# Substitutions in a helical minibinder against RimM

The target is ribosome maturation factor RimM from Betaproteobacteria, possibly a single domain of the protein. Its binding site is a surface of strands and adjoining loops, where aromatic and aliphatic side chains lie among polar ones.

Target sequence: MGRVAGAYGVRGWIRVVVDDPEDLGRQTQWWVAGVERAVEEAKSHSGALLAKLQGVDDRGQAQALNGAPVELPRSRLPPLEQGRYYWADLVGLEVVNESGVVLGRVKALFSNGAHDVMELEAPDGGAGRLLPWVPSVVHAVDLERGRIEVQWGADW

The starting design, a 90-residue minibinder that meets this site with two helices: SPSELDFAQANYRRNFRKLKMYQKALKKSKKNLKKYTRKLKKAKSKKNKKDYGRFVATAIIIVTAFSEFVVTSKKQLKEEKKEIKALKAA

Predicted starting complex, target first:
């Protein structure tokens, strides 16, 4: 998932911040501000992703998208192997530990290429908690019930 | 250009905040590893030895994961800082 970080230039290009710009940049359709939009061109630039969307043709139009979420339409995502999930399907899920304690909801996921980590939004508004996305921690994902079950002790 | 520089600087600040989050998580995971290592050494019952042994193994995996995030994040920030310097020089 990504977010529009502003306009680039005067011809309607936008800057997109995303944890995996190569994956997002290969797609020809994005969901931007809740609207499916054709991606005419996308390229990496200075560690970020630049894109030209169909119908976004000047700086004013591009700037109006600033802060908008950038997502892929779910119907365009490739099938995944068992035990793998799209991050779009994980954001917002409730995270519950082995004792039934709700630790929070998934706010974001991050990757360094070798490891993934899940950031939780605390139920009471405290600082976010990071849980590594590894088999010893993530026990089950129940997309239908909207829950992720983790092995995460109260003192972790 | 000024707009390229502004973008590079904002990206750097965002990734710097992520590094701080990873460092905090690493520090806590190391505390937990030390804690359960001590409990394992003192454990007398088979149940406690088994439970604390699992906790130690999990803590090692978590420390390893966050250690790698810190290393990778530092490398990324170093390259982004070089880009910022180059943009300022242009």
């Amino acid at each position: 998932m990504g977010r529009v970080a502003g306009a680039y230039g005067v011809r309607g290009w936008i800057r997109v911040v995303v944890d995996d710009p190569e994956d997002l940049g290969r797609q020809t359709q994005w969901w931007v501000a809740g609207v499916e939009r054709a991606v005419e061109e996308a390229k990496s630039h200075s560690g970020a992703l630049l894109a030209k969307l169909q119908g976004v043709d000047d700086r004013g139009q591009a700037q109006a998208l600033n802060g908008a979420p950038v997502e892929l339409p779910r119907s365009r995502l490739p099938p995944l192997e068992q035990g793998r999930y799209y991050w779009a399907d994980l954001v917002g899920l409730e995270v519950v530990n082995e004792s039934g304690v709700v630790l929070g909801r998934v706010k974001a996921l991050f990757s360094n290429g070798a490891h993934d980590v899940m950031e939780l939004e605390a139920p009471d508004g405290g600082a976010g908690r990071l849980l590594p996305w590894v088999p010893s921690v993530v026990h089950a994902v129940d997309l239908e019930r909207g829950r992720i079950e983790v092995q995460w002790g109260a003192d972790w | 250009s000024p707009s390229e520089l502004d973008f590079a600087q904002a990206n750097y600040r965002r990734n710097f905040r992520k590094l701080k989050m990873y460092q905090k998580a690493l520090k806590k995971s190391k505390k937990n590893l030390k804690k359960y290592t001590r409990k394992l050494k003192k454990a007398k019952s088979k149940k406690n030895k088994k439970d604390y042994g699992r906790f130690v193994a999990t803590a090692i995996i978590i420390v390893t994961a966050f250690s790698e995030f810190v290393v990778t994040s530092k490398k990324q920030l170093k390259e982004e800082k070089k880009e910022i310097k180059a943009l300022k020089a242009a």

All structures and outcomes here come from computational prediction, not from experiment. Each variant is built on and compared with the best design so far, and its substitutions carry forward only where stated.

## The edges of the interface

F7V/R14S, in helix 1, leaves predicted binding unchanged. Binder Phe7 rests against target Arg15 and Ala48, whereas the smaller valine has no steady partner. Neither arginine nor serine at position 14 holds a contact. The phenyl ring therefore seems to contribute little.

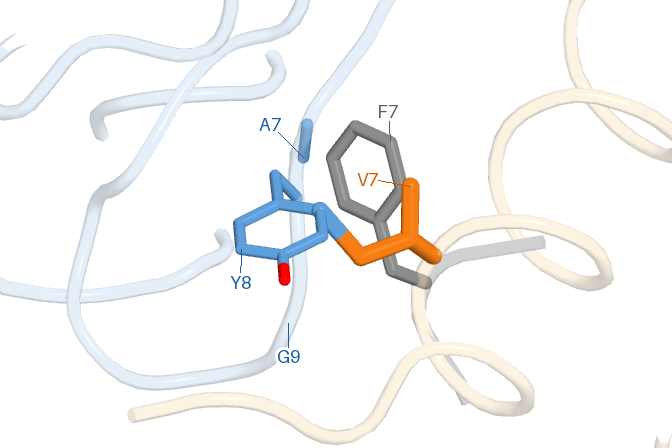
F7V near target Ala7, Tyr8 and Gly9 (blue), with the old side chain gray, the new one orange and the old binder laid onto the new pose. In every panel, a dashed line is a polar contact in that particular model; only those that persist from model to model count as bonds in the text.

T72N, in helix 2, is predicted to be neutral. Binder Thr72 lies against target Asn112, which the asparagine only grazes. The pose shifts: binder Phe7 trades target Arg15 for Trp13, and binder Glu80 reaches target Arg11. These changes may offset one another, or each may matter little.

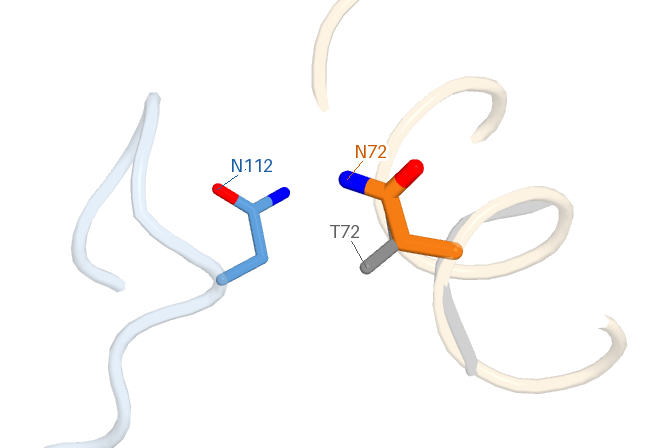
T72N beside target Asn112, with the old binder superimposed on the new pose.

S3R/F7I scores level with the starting design. Position 3 of helix 1 has no lasting contact as serine or arginine, and Ile7 gives up the contacts with target Arg15 and Ala48. In the shifted pose, binder Ile62, Phe69 and Thr72 also part from target Val137, Asp116 and Asn112, respectively, at no evident cost.

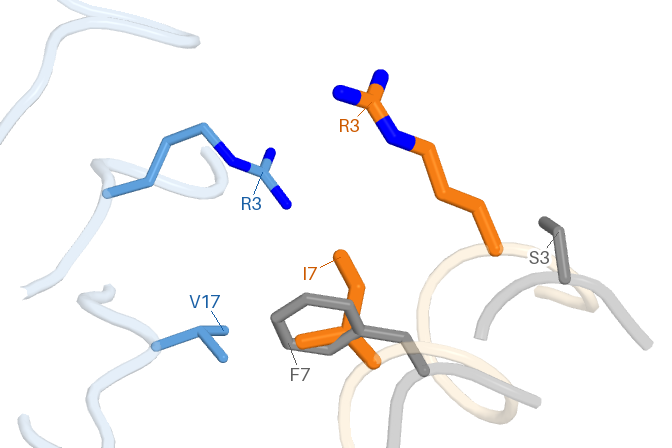
S3R/F7I with target Arg3 and Val17, the old binder overlaid on the new pose.

With E83G, predicted binding is unchanged. Glutamate and glycine alike only brush target Ser46 from this late position in helix 2. Glycine generally destabilizes helices, but no penalty shows here.

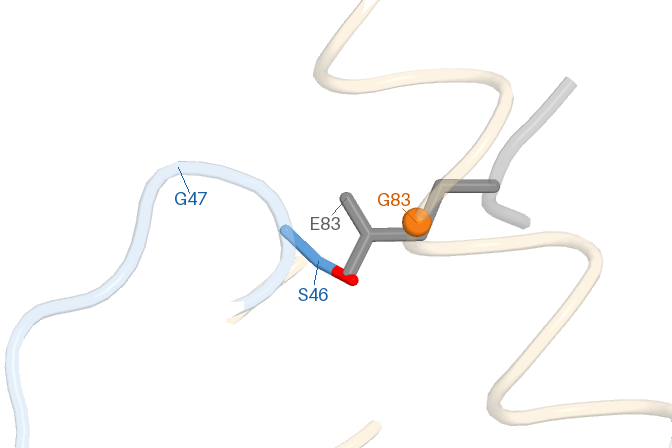
E83G near target Ser46 and Gly47.

N11Y has no clear predicted effect. Binder Asn11, in helix 1, lacks a steady partner, and the larger tyrosine just reaches target Val18, Pro21 and Gly47, probably too lightly to bury much of its ring. As the pose moves, binder Phe69 gains target Phe110 and binder Ile62 loses target Val137.

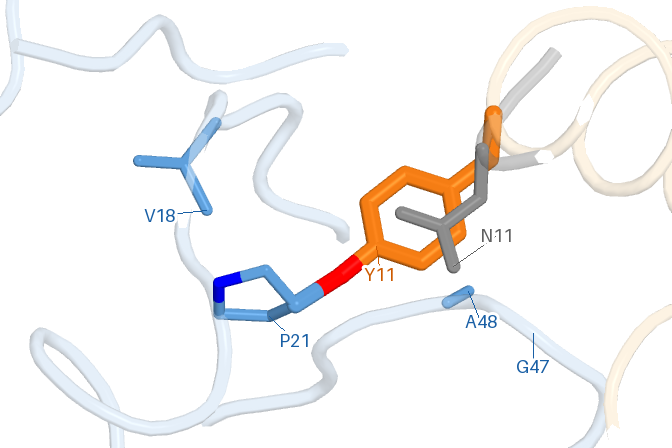
N11Y with target Val18, Pro21, Gly47 and Ala48.

## Positions facing target Trp156, His115 and Phe110

F55Y/A65S is predicted to be neutral. Both substitutions add a hydroxyl to helix 2. Binder Phe55 skims target Trp156, but Tyr55 keeps no steady contact. Binder Ala65 sits against target His115, while Ser65 only grazes it, along with Asn112 and Pro132. The pose shifts, and neither hydroxyl finds a hydrogen bond to the target.

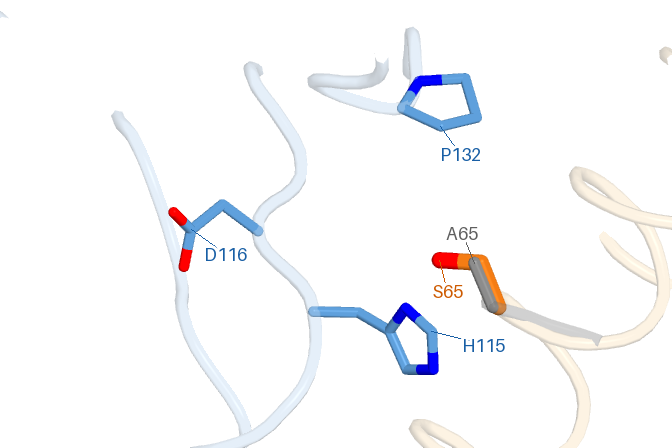
A65S with target His115, Asp116 and Pro132, the old binder overlaid on the new pose.

A59L scores far above the starting design and becomes the best design so far. Position 59, in helix 2, contacts target Trp156 with either side chain, but leucine offers the broad indole ring much more nonpolar surface than alanine does. Its neighbours engage as well: binder Phe55 now settles against Trp156, and binder Thr58 hydrogen-bonds to target Gln151. The likely explanation is that leucine fills space beside the tryptophan and seats this stretch of helix more firmly.

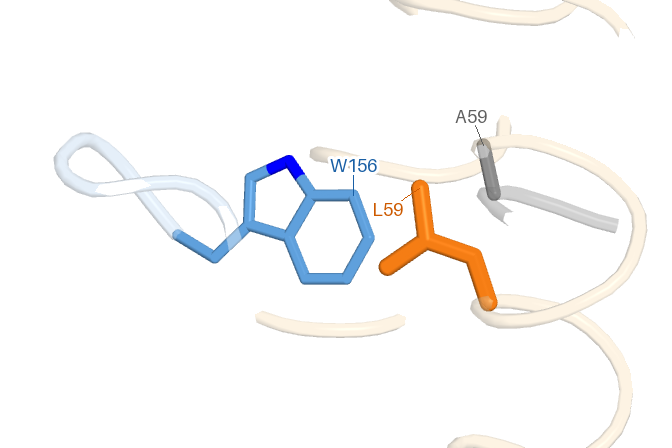
A59L beside target Trp156.

K18H/F55K is predicted to bind better than the A59L design, and both substitutions are carried forward. In helix 1, His18 lies against target Phe110 as Lys18 did. In helix 2, Lys55 keeps the contact with target Trp156, plausibly through its long aliphatic stem. The pose shifts, bringing binder Thr58 against target Gln151 and binder Ile61 against target Ser136. Binder Phe69 replaces Ile62 on target Pro132 and moves off target Ser111 and Asn112. Since the substituted positions keep their partners, their contacts do not explain the gain, and neither substitution can be credited alone.

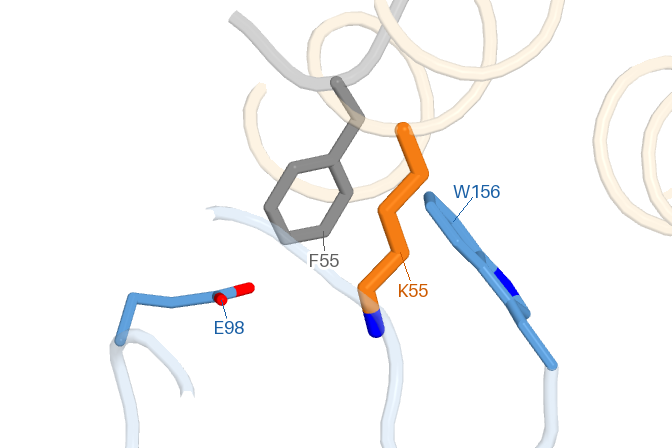
F55K with target Glu98 and Trp156.

Y22V improves predicted binding and joins the best design so far. Binder Tyr22, in helix 1, contacts target Val117 and Leu130, whereas valine meets target Phe110. In the new pose, binder Ile62 regains target Pro132 as Phe69 leaves it, binder Phe66 adds target Leu131, and binder Phe69 reaches target Phe110. A compact nonpolar side chain may let helix 2 fit the hydrophobic strand surface more closely than the bulky tyrosine allows.

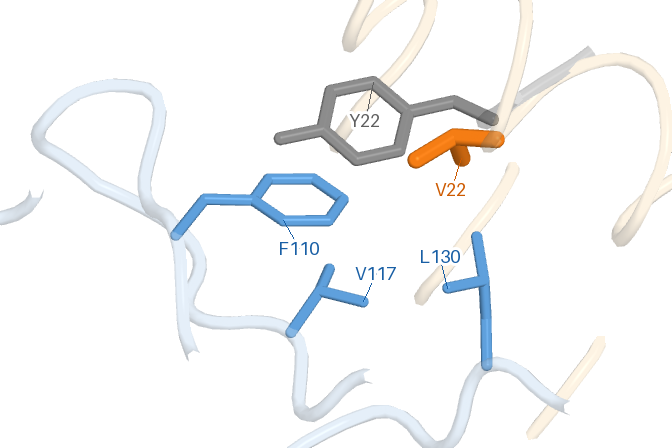
Y22V with target Phe110, Val117 and Leu130.

K55Y scores about the same as the best design so far. Tyrosine, like lysine, leans on target Trp156, which suggests that either a ring or an aliphatic stem can cover this part of the indole and that the positive charge is dispensable. Elsewhere, binder Glu68 takes over from Thr72 in hydrogen-bonding to target His115.

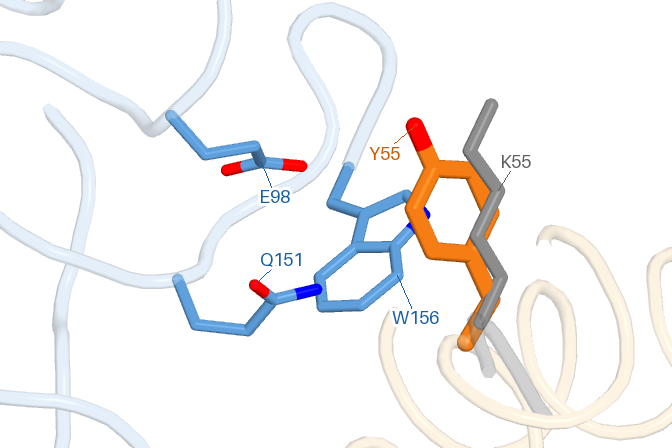
K55Y with target Glu98, Gln151 and Trp156.

## The target's Asn112 loop and the binder's first helix

For T58Q/F69Y, the predicted effect is neutral. Binder Thr58 contacts target Gln151 and Trp156; the longer glutamine keeps both and hydrogen-bonds to the backbone of target Ser136 and Gln151. Binder Tyr69 reproduces the contacts of Phe69 with target Phe110, Asn112, His115 and Val117, including its backbone hydrogen bond to Asn112. Meanwhile, binder Phe66 loses target Val117 and binder Glu68 loses target His115. The new bonds may merely repay these losses and the cost of removing water from polar groups.

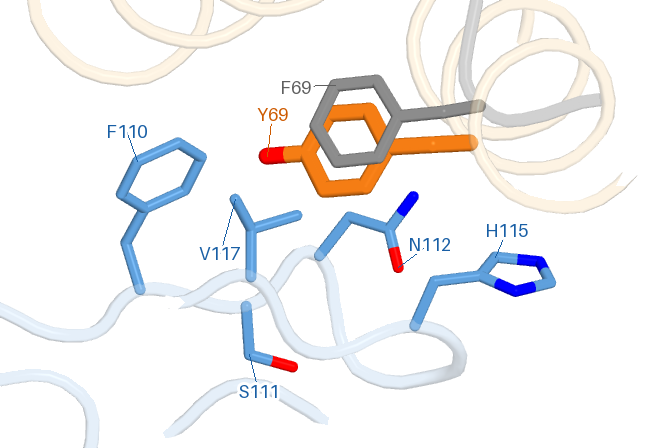
F69Y among target Phe110, Ser111, Asn112, His115 and Val117.

E4Q leaves predicted binding unchanged. It removes a negative charge near the start of helix 1, where neither side chain makes steady contact with the target.

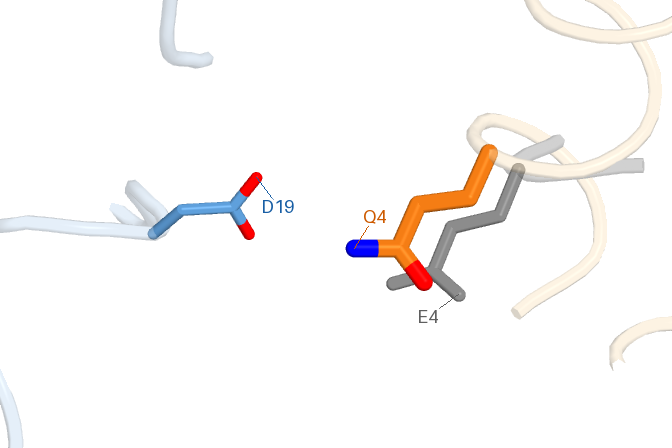
E4Q and target Asp19, with the old binder superimposed on the new pose.

F7I, now on its own, is predicted to bind about as well as the best design so far. Binder Phe7 touches target Ala48, isoleucine finds no steady partner, and the pose shifts. As in the earlier variants, this contact appears expendable.

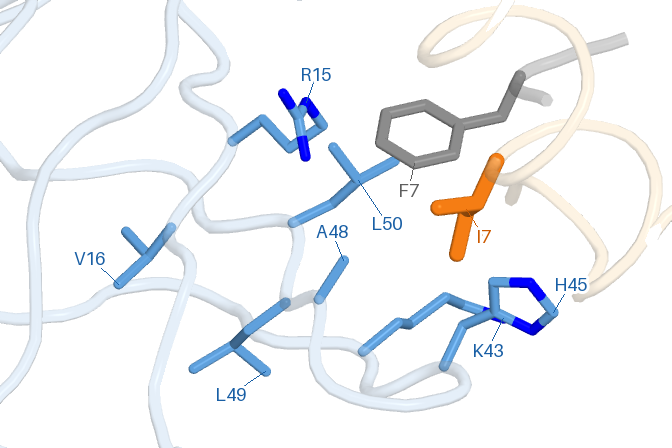
F7I with nearby target residues, including Arg15, His45, Ala48 and Leu50.

F7W/F69W is predicted to be neutral. Binder Trp7 extends beyond target Ala48 to Arg15, His45 and Leu50. Binder Trp69 retains the contacts of phenylalanine and adds hydrogen bonds to target Asn112 and the backbone of target His115. Around that histidine, binder Ala65 gains contact, Glu68 exchanges packing for a hydrogen bond, and Thr72 lets go. The larger rings bring no net benefit, perhaps because position 7 is peripheral and Phe69 already fills its site adequately.

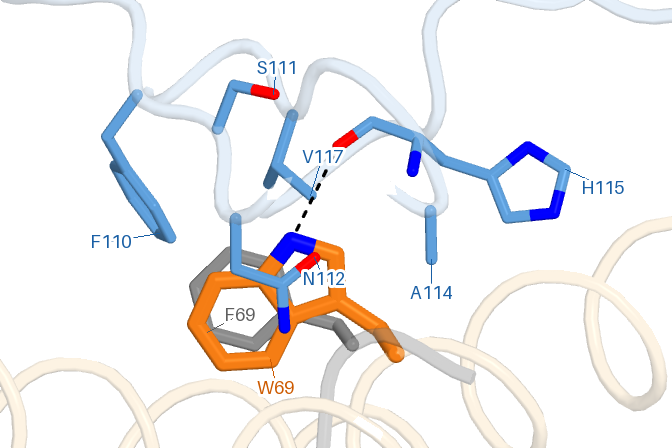
F69W among target Phe110, Ser111, Asn112, Ala114, His115 and Val117.

A25T scores on a par with the best design so far. Alanine and threonine both meet target Leu130 from helix 1, so there seems to be room for a slightly larger side chain but no reward for it. The pose shifts, binder Met21 loses target Phe110, and helix 2 rearranges its contacts around target Ala114 and His115.

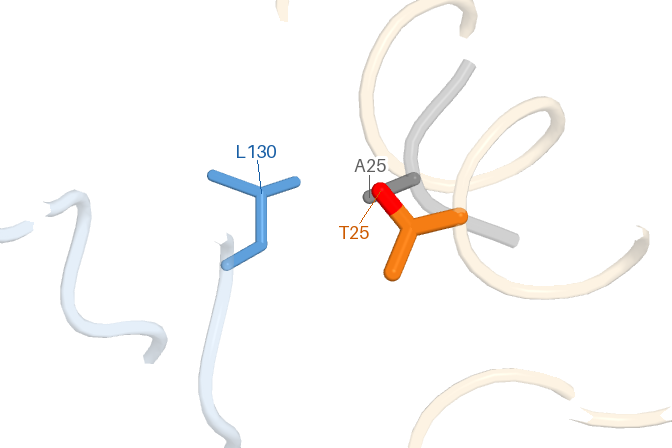
A25T beside target Leu130.

## The whole interface

The best design overall carries K18H/Y22V/F55K/A59L. It is predicted to bind far better than the starting design, and its interface is modelled with confidence.

Final sequence: SPSELDFAQANYRRNFRHLKMVQKALKKSKKNLKKYTRKLKKAKSKKNKKDYGRKVATLIIIVTAFSEFVVTSKKQLKEEKKEIKALKAA

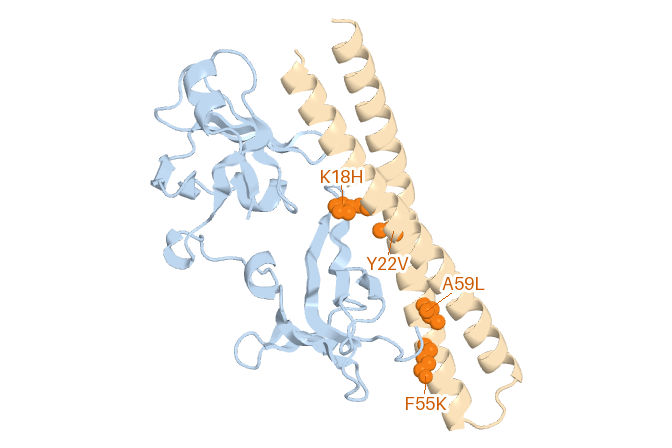
The final complex, with the target pale blue, the binder pale orange and the side chains of K18H/Y22V/F55K/A59L as orange spheres.

The predictions favor a binder that covers two hydrophobic areas of RimM. The first is target Trp156, where leucine at binder position 59 gives the largest gain and either lysine or tyrosine serves at position 55. Binder Lys28, Asn32, Thr58 and Ile62 also surround this tryptophan, while binder Lys35 forms a salt bridge and Tyr36 a hydrogen bond with target Asp155.

The second is the strand surface of target Phe110, Val117 and Leu130 to Pro132. Here the predictions favor a compact valine at binder position 22, alongside His18, whose benefit is seen only together with Lys55. Position 25 accepts alanine or threonine, and position 69 keeps its contacts as phenylalanine, tyrosine or tryptophan. The binder's nonpolar Met21, Ile62 and Phe66 also cover this surface, though they are never varied and their importance is inferred from contacts alone.

No variant is predicted to be clearly deleterious, so the choices to avoid are those that are outscored, chiefly a small alanine at position 59 and a bulky tyrosine at position 22. The predictions show no reward for the substitutions near the binder's ends, or for the variants that add hydrogen bonds through Gln58 or Trp69. They favor nonpolar side chains sized to fit the target's two hydrophobic areas.